# Interface mutations in an antibody Fv designed against a cyclic nucleotide-binding domain

The target is a cyclic nucleotide-binding domain-containing protein from Alphaproteobacteria.

Target sequence: MNTTLEMMEKIPFFSGFSHEEKKLLAVSDRSFVRFKDGEVIIQQGDFENSAVFIILTGSASVRKEEYHNHIIDYIETGSIVGEAAFLVNGRSRMASIIADGVVETFTLDRNTLEQFDCALQLKITRKLAEIIVERLDKMHGAMAALID

Starting Fv, with the heavy chain (HC) and light chain (LC) each numbered sequentially: VH: DVQLQESGPSLVKPSQTLSLTCSVTGDFASDKSWSWIRKFPGNRLEYMGYVKYDGRTFYNPSLKSRISITRDTSKNQYYLDLNSVTTEDTATYYCANFRLYYWGQGTLVTVSA VL: DIVLTQSPATLSVTPGNSVSLSCRASQSVGTELHWYQQKSHESPRLLIKYASFLQSGIPSRFSGSGSGTDFTLSINSVETEDFGMYFCQQSLYFPLTFGGGTKLEIK

The two are predicted to dock like this:
């Protein structure tokens, strides 16, 4: 229990949350999920997409079937995955995320989000939107480098 | 390679339950979720739903009160049950893997009195 | 549900000529648009995934393009084995939906 909160304190996503807010986020046993090496965290194409995952320890690989399920990217501790389908209801998962060694995650599903008061829901949603903006900025930078 | 084969009755009476079996052979280490699709007369295809590797299901809302997809992992089989059929359920039924790369040969099921 | 409208419904072509088949989505599906061929008495055969990725074992005369709402399947120099039905299918939104099909037939 305390180890779980200690892991959260080290993760940038949680840095803007008060201690009390972090305790509220950590109250559900189902919010913390452990994956074995090679286990599927997110399956590309899945419509059961109500959860977003924050990597607390370990790393994962990103794979897409259009690239023959080869690893196309790596996800490190502190990274967030699954936010697009979580935020945009009804969309399928866009890639597979596979555990590389043992991975521990904080998991937030849409139903759990809806149980928080409006202020906390807004804070969480803004944090996720910031991450999307950061990823968009990185993509634009990568495209600009290819043009040069 | 993955091979899929549908089996079951070719004729079902209205109001009965249509029951089909999909038998799967080959390597499916990464494809443990399975889909059912049907093709109506006139070439209209309808995605019916899928069952995941852990047994959870996701059904087309148009069918959710009538459809059940189940599996038996020990036999490498999964099953379609469609309740309370009408003549509008006459179609060729296909099983396929989750991502629709591999399809069975299809089985025509006619719903007629 | 996402409606996929294929045009034309029937396309008559002399072997050796090239054709393009259209699929239009009722709203953006990104690149989550796939193409299948189905000949008489056969199951659907996957040709193209993700708008433009040609599947293993599919002849290179097949190609796909498009994103968002407008997609095209092209067949360069049609062969007699290519006649049959062609379906597009989207996988971004549930339920998965298919187009009404284009019948490719000999002129």
């Amino acid at each position: 229990m305390n180890t779980t909160l200690e892991m959260m304190e080290k993760i940038p996503f949680f840095s803007g949350f008060s201690h009390e807010e972090k305790k509220l986020l950590a109250v559900s046993d189902r919010s913390f999920v452990r994956f074995k090496d090679g286990e599927v965290i997110i399956q590309q194409g899945d419509f059961e997409n109500s959860a977003v995952f924050i990597i607390l320890t370990g790393s994962a690989s990103v794979r897409k079937e259009e690239y023959h399920n080869h690893i196309i990217d790596y996800i490190e501790t502190g990274s967030i995955v699954g936010e697009a389908a979580f935020l945009v209801n009804g969309r399928s998962r866009m890639a597979s995320i596979i555990a590389d060694g043992v991975v521990e995650t904080f998991t937030l599903d849409r139903n759990t989000l809806e149980q928080f008061d409006c202020a906390l829901q807004l804070k969480i949603t803004r944090k996720l939107a910031e991450i999307i903006v950061e990823r968009l900025d990185k993509m634009h930078g990568a495209m600009a480098a290819l043009i040069d | 390679d993955v091979q899929l084969q549908e089996s079951g009755p070719s004729l079902v009476k209205p109001s009965q339950t249509l029951s089909l079996t999909c038998s799967v052979t080959g390597d499916f280490a990464s494809d443990k979720s399975w889909s059912w699709i049907r093709k109506f007369p006139g070439n209209r295809l309808e995605y019916m739903g899928y069952v995941k590797y852990d047994g959870r299901t996701f059904y087309n809302p148009s069918l959710k009160s009538r459809i059940s997809i189940t599996r038996d992992t020990s036999k490498n089989q999964y099953y379609l049950d469609l309740n309370s059929v009408t003549t509008e359920d006459t179609a060729t039924y296909y099983c396929a893997n989750f991502r629709l790369y591999y399809w069975g040969q299809g089985t025509l099921v006619t719903v007629s009195a | 549900d996402i409606v996929l409208t294929q045009s034309p419904a029937t396309l008559s072509v002399t072997p050796g000529n090239s054709v393009s088949l259209s699929c239009r989505a009722s709203q953006s599906v990104g690149t989550e648009l796939h193409w299948y061929q189905q000949k008489s008495h056969e199951s659907p055969r996957l040709l193209i995934k993700y708008a433009s990725f040609l599947q293993s074992g599919i002849p290179s005369r097949f190609s796909g393009s498009g994103s968002g709402t407008d997609f095209t399947l092209s067949i360069n120099s049609v062969e007699t084995e290519d006649f049959g039905m062609y379906f597009c299918q989207q996988s971004l939104y549930f339920p998965l939906t298919f187009g009404g099909g284009t019948k490719l037939e000999i002129k």

The structures and binding effects described here may be plausible, but all are computed and none is measured.

## 1. LC G30I

Predicted affinity increases with LC G30I in CDR-L1. The glycine has no steady contact, whereas isoleucine rests against target M94, as LC E32 now also does. Covering this hydrophobic side chain probably outweighs the loss of hydrogen bonds from HC Y50 to target D46 and F47. This candidate becomes the current lead.

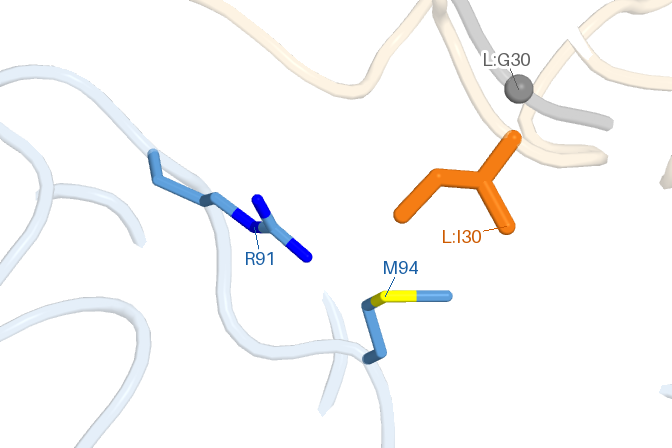
LC G30I is shown with the old residue in gray, the new side chain in orange, and target R91 and M94 in blue. Throughout, dashed lines are the polar contacts of just the one model drawn; the text goes by what most predictions agree on, which may be fewer bonds.

## 2. LC Y93P

LC Y93P in CDR-L3 causes a large decrease in predicted affinity and is not retained. Tyrosine lies against target R91, but proline only grazes target F47 and G90. LC I30 and LC L92 also lose contact with target M94, suggesting that proline's constrained backbone disturbs the surrounding packing.

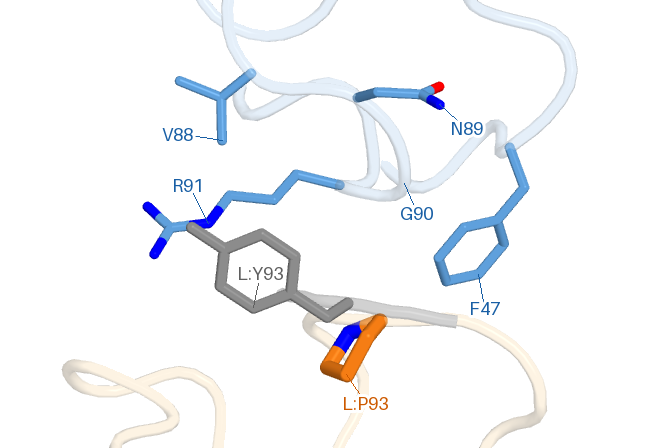
LC Y93P is shown with target F47, G90 and R91.

## 3. HC R99N and LC E32F

With HC R99N in CDR-H3 and LC E32F in CDR-L1, predicted affinity decreases, so the current lead stands. Asparagine hydrogen-bonds to target E65, but lacks arginine's salt bridge to it and hydrogen bond to the target Q44 backbone. LC F32 keeps contact with target M94, while LC I30 and LC L92 lose theirs. Either the missing charge or crowding around the methionine could be responsible.

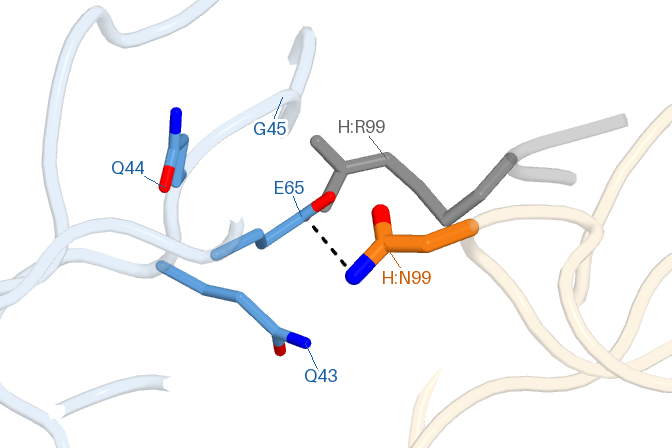
HC R99N is shown with target Q43, Q44, G45 and E65.

## 4. LC L92W and LC F94R

The CDR-L3 pair LC L92W and LC F94R sharply decreases predicted affinity and is discarded. In the current lead, LC L92 contacts target R91 and M94, LC F94 contacts target F47, and their backbones hydrogen-bond to target S92 and G90, respectively. Added bulk and charge may disrupt this close fit, but the candidate cannot be placed reliably on the target, leaving its contacts unknown.

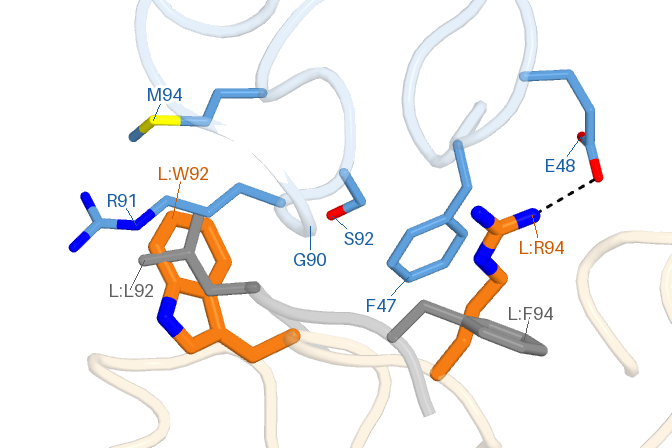
LC L92W and LC F94R are shown with target F47, G90, R91, S92 and M94.

## 5. LC S91D

LC S91D in CDR-L3 leaves predicted affinity essentially unchanged. Both residues hydrogen-bond to target S92 through their backbone, which may explain why the side chain matters little here. The backbone bond between LC F94 and target G90 disappears without evident cost. The current lead is kept.

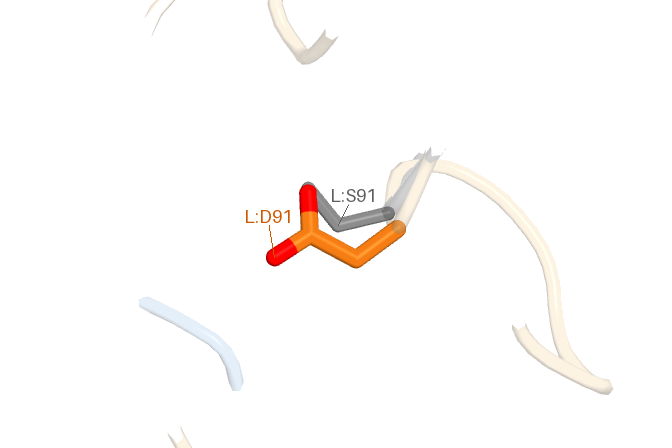
LC S91D is shown alone, with no target residue near enough to draw.

## 6. HC Y50Q and HC R56A

Combining HC Y50Q and HC R56A in CDR-H2 has little effect on predicted affinity, and neither is adopted. Glutamine, like the tyrosine it replaces, only brushes target F47, while alanine gives up a salt bridge to target E48. The HC R99 salt bridge and LC Y50 contacts with target E65 are also lost. The contacts do not explain why these losses are tolerated.

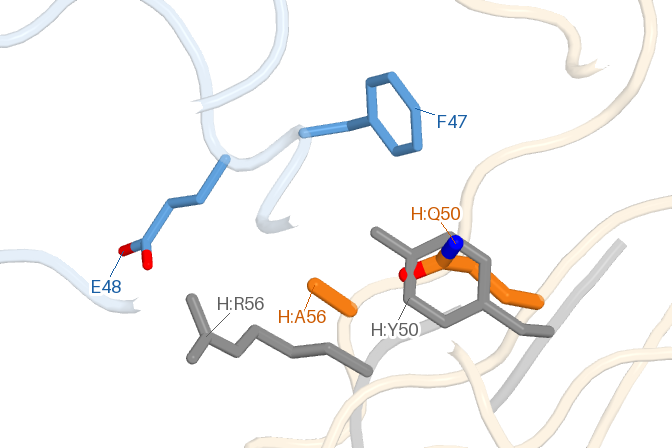
HC Y50Q and HC R56A are shown with target F47 and E48.

## 7. LC Y93E

LC Y93E in CDR-L3 decreases predicted affinity and is set aside. Although glutamate could in principle pair with target R91, it makes only marginal contact where tyrosine packs, and LC E32 loses contact with target M94. A broad ring appears to suit this arginine better than an opposite charge does.

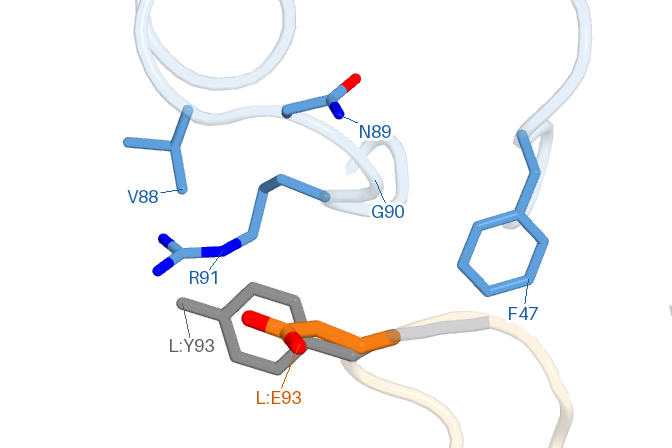
LC Y93E is shown with target F47, G90 and R91.

## 8. HC F98T and HC R99Y

When CDR-H3 carries HC F98T and HC R99Y, predicted affinity holds steady. Threonine loses phenylalanine's contact with target G45, and LC Y50 disengages from target E65. In place of arginine's salt bridge, HC Y99 lies against target E65, keeps the hydrogen bond to the target Q44 backbone and adds a bond to target Q43. Gains and losses may cancel, and the current lead remains.

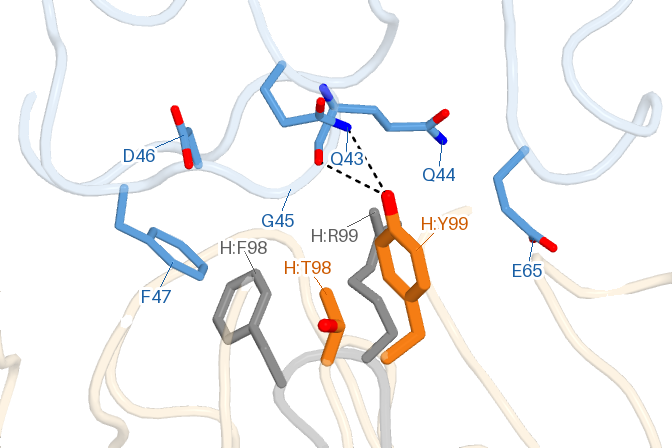
HC F98T and HC R99Y are shown with target Q43, Q44, G45 and E65.

## 9. HC R99V and LC L96G

HC R99V in CDR-H3 with LC L96G in CDR-L3 gives a steep decrease in predicted affinity, and both are dropped. Valine scarcely reaches target E65 and cannot reproduce arginine's salt bridge or hydrogen bond. Glycine removes leucine's packing against target F47, although HC Y50 now meets that ring. Shortening either side chain could account for the result.

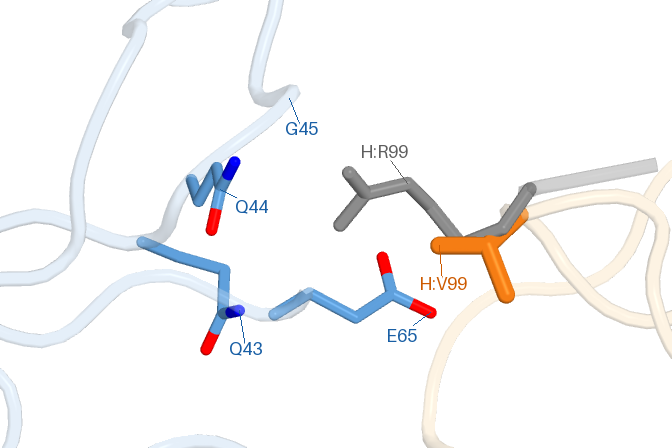
HC R99V is shown with target Q43, Q44, G45 and E65.

## 10. LC Y93F

Predicted affinity is about the same with LC Y93F in CDR-L3, so the tyrosine stays. Phenylalanine preserves the contact with target R91 and also rests against target V88 and G90. Taken with the proline and glutamate variants, this suggests that the aromatic ring matters and the hydroxyl is dispensable.

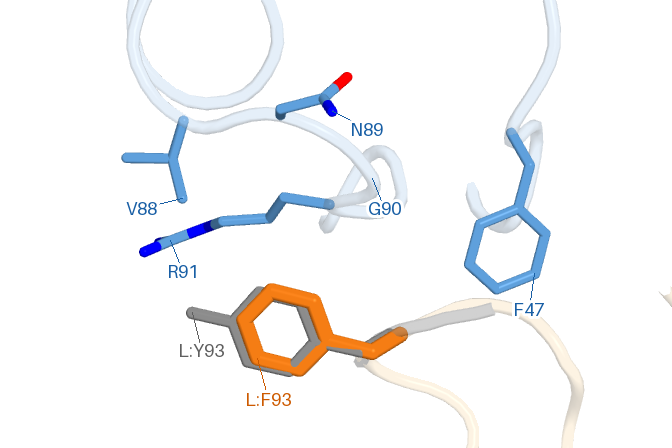
LC Y93F is shown with target V88, G90 and R91.

## 11. LC Y50F and LC S91D

Together, LC Y50F in CDR-L2 and LC S91D in CDR-L3 increase predicted affinity, and both enter the current lead. Phenylalanine still lies against target E65 and E66 but lacks tyrosine's hydrogen bonds to target Q44 and E65. LC D91 keeps the backbone bond to target S92.

Because LC S91D alone is neutral, the gain probably depends on LC Y50F, by itself or in combination. No new contact explains it, though the hydroxyl may cost more to remove from water than its hydrogen bonds repay.

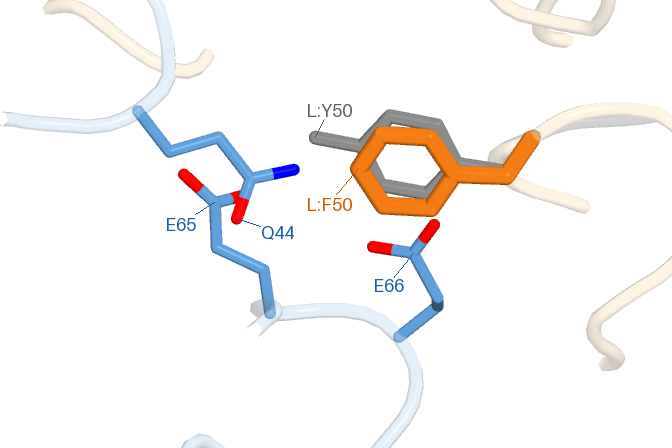
LC Y50F is shown with target Q44, E65 and E66.

## 12. LC F50I

A further mutation at this CDR-L2 position, LC F50I, decreases predicted affinity. Isoleucine keeps contact with target E66 but loses target E65. That glutamate gains packing from HC Y101 and a salt bridge from framework residue LC K49, apparently without making up the difference. A flat ring seems better able to span both glutamates, and phenylalanine is retained.

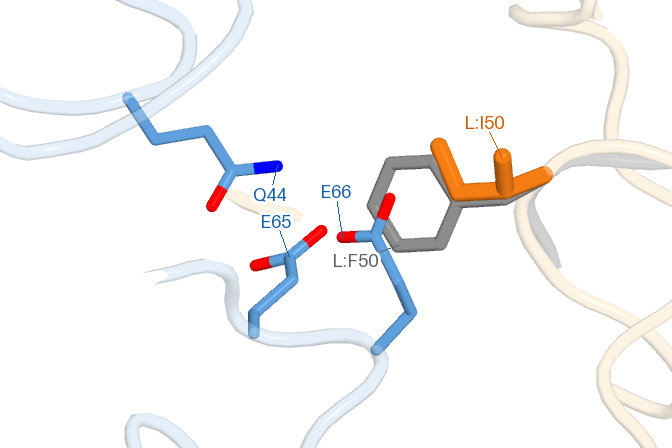
LC F50I is shown with target Q44, E65 and E66.

## 13. LC E32V and LC L92Y

Pairing LC E32V in CDR-L1 with LC L92Y in CDR-L3 greatly decreases predicted affinity, and neither is kept. Valine still touches target M94 and removes a like charge near target E66. Tyrosine preserves leucine's packing and adds a hydrogen bond to target R91, but part of the hydrogen bonding to target S92 is lost, as is the contact of LC F53 with target Y67. The larger ring may strain the fit, although the contacts do not readily explain so large a decrease.

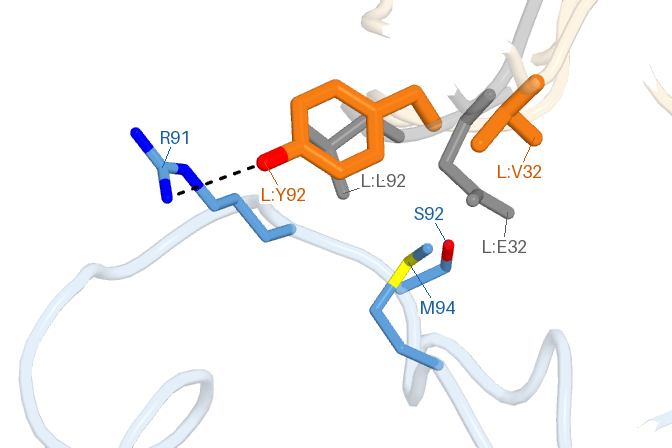
LC E32V and LC L92Y are shown with target R91, S92 and M94.

## 14. HC F58Y and LC L92I

HC F58Y in CDR-H2 and LC L92I in CDR-L3 produce no appreciable change in predicted affinity and are not carried forward. Where phenylalanine only skims target F47, tyrosine contacts and hydrogen-bonds to target E48, while HC K52 loses its salt bridge to target D46. Isoleucine maintains packing against target R91 and M94. It loses the same bond to target S92 as LC Y92 does, so that loss alone is unlikely to explain candidate 13.

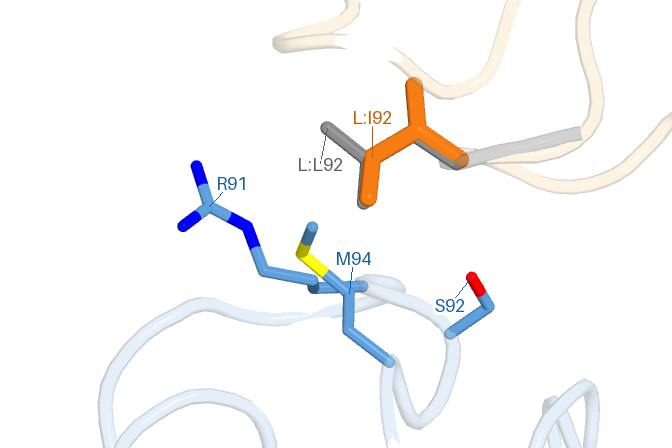
LC L92I is shown with target R91, S92 and M94.

## 15. HC Y101I and LC L92D

With HC Y101I in CDR-H3 and LC L92D in CDR-L3, predicted affinity decreases strongly, leaving the current lead in place. Isoleucine loses tyrosine's hydrogen bond to target E65. Aspartate forms a salt bridge with target R91 but gives up leucine's packing against target R91 and M94. The new ion pair apparently cannot offset the losses, though the effects of the two mutations cannot be separated.

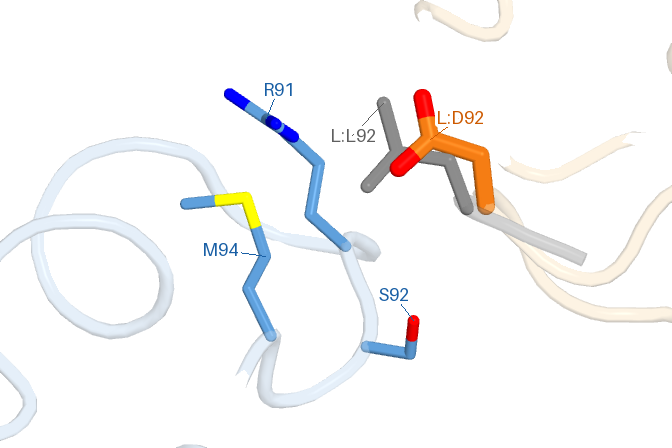
LC L92D is shown with target R91, S92 and M94.

## 16. HC F98H

Predicted affinity barely moves with HC F98H in CDR-H3, which is not adopted. Histidine keeps the contact with target F47 and exchanges packing against target G45 for a hydrogen bond to its backbone. The polar ring appears to be a roughly even trade for the nonpolar one.

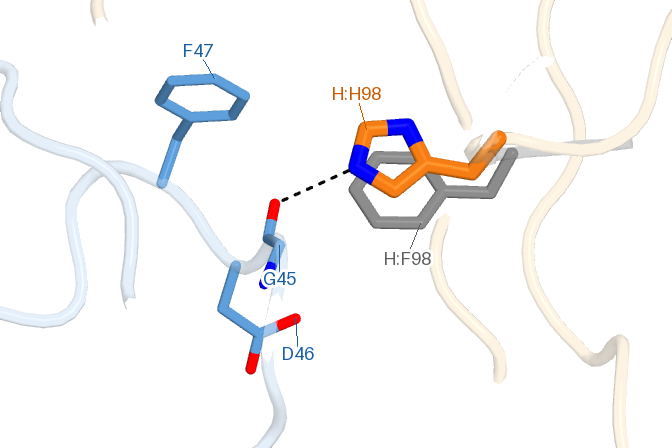
HC F98H is shown with target G45, D46 and F47.

## 17. HC D54N and HC F58V

The CDR-H2 mutations HC D54N and HC F58V increase predicted affinity and join the current lead. Valine sits against target F47 and E48, whereas phenylalanine makes only glancing contact with the former. HC Y50 gains hydrogen bonds to target D46 and the backbone of target F47 and E48, perhaps because its smaller neighbour lets the loop settle closer.

Neither residue at HC position 54 steadily touches the target, but removing a negative charge could ease repulsion from this acidic loop. Neither mutation is tested alone, so either or both may contribute.

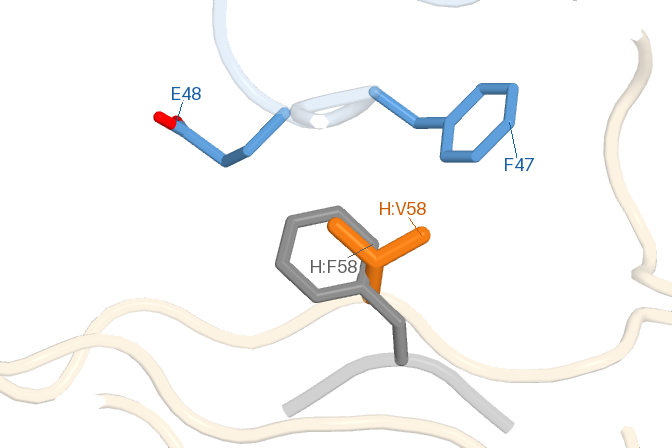
HC F58V is shown with target F47 and E48.

## Final design

Candidate 17 is the best design overall, with a large increase in predicted affinity over the starting Fv and a confidently modelled interface. It carries HC D54N, HC F58V, LC G30I, LC Y50F and LC S91D.

Final sequence: VH: DVQLQESGPSLVKPSQTLSLTCSVTGDFASDKSWSWIRKFPGNRLEYMGYVKYNGRTVYNPSLKSRISITRDTSKNQYYLDLNSVTTEDTATYYCANFRLYYWGQGTLVTVSA VL: DIVLTQSPATLSVTPGNSVSLSCRASQSVITELHWYQQKSHESPRLLIKFASFLQSGIPSRFSGSGSGTDFTLSINSVETEDFGMYFCQQDLYFPLTFGGGTKLEIK

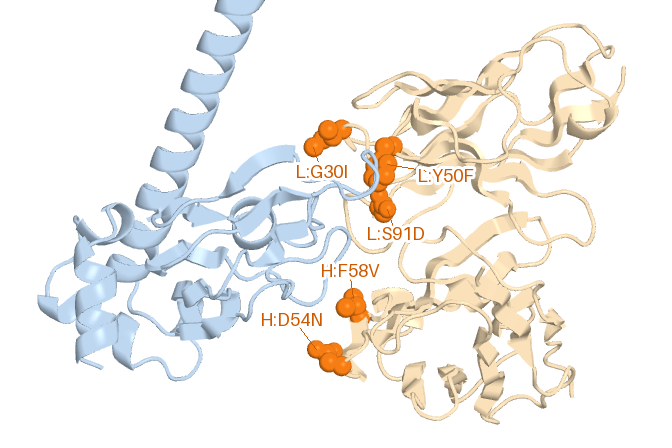
The final complex is shown with the target in pale blue, the Fv in pale orange, and side chains that differ from the start as orange spheres.

## What the predictions favor

Around target R91, S92 and M94, the predictions favor side-chain packing supported by backbone hydrogen bonds from CDR-L3. This means isoleucine at LC position 30, a medium-sized aliphatic residue at LC position 92 and an aromatic ring at LC position 93.

At target E65 and E66, they favor phenylalanine at LC position 50, tested alongside LC D91. HC R99 supplies a salt bridge and HC Y101 a hydrogen bond to target E65. A long side chain able to hydrogen-bond seems to suit HC position 99, since tyrosine is tolerated there together with HC F98T.

Along target D46, F47 and E48, the favored design surrounds the phenyl ring with HC V58, LC F94 and LC L96. HC Y50 provides hydrogen bonds, HC K52 and HC R56 provide salt bridges, and HC position 54 is neutral. HC R56 appears dispensable in the combination tested, and HC position 98 accepts phenylalanine or histidine.

The predictions argue against proline or glutamate at LC position 93 and isoleucine at LC position 50. Paired mutations suggest, less certainly, avoiding large aromatics or aspartate at LC position 92, short side chains at HC position 99, and removal of the hydrophobic residues at LC positions 94 and 96. Although this site is rich in charged residues, a new salt bridge or hydrogen bond is not a dependable substitute for well-fitted packing in these models.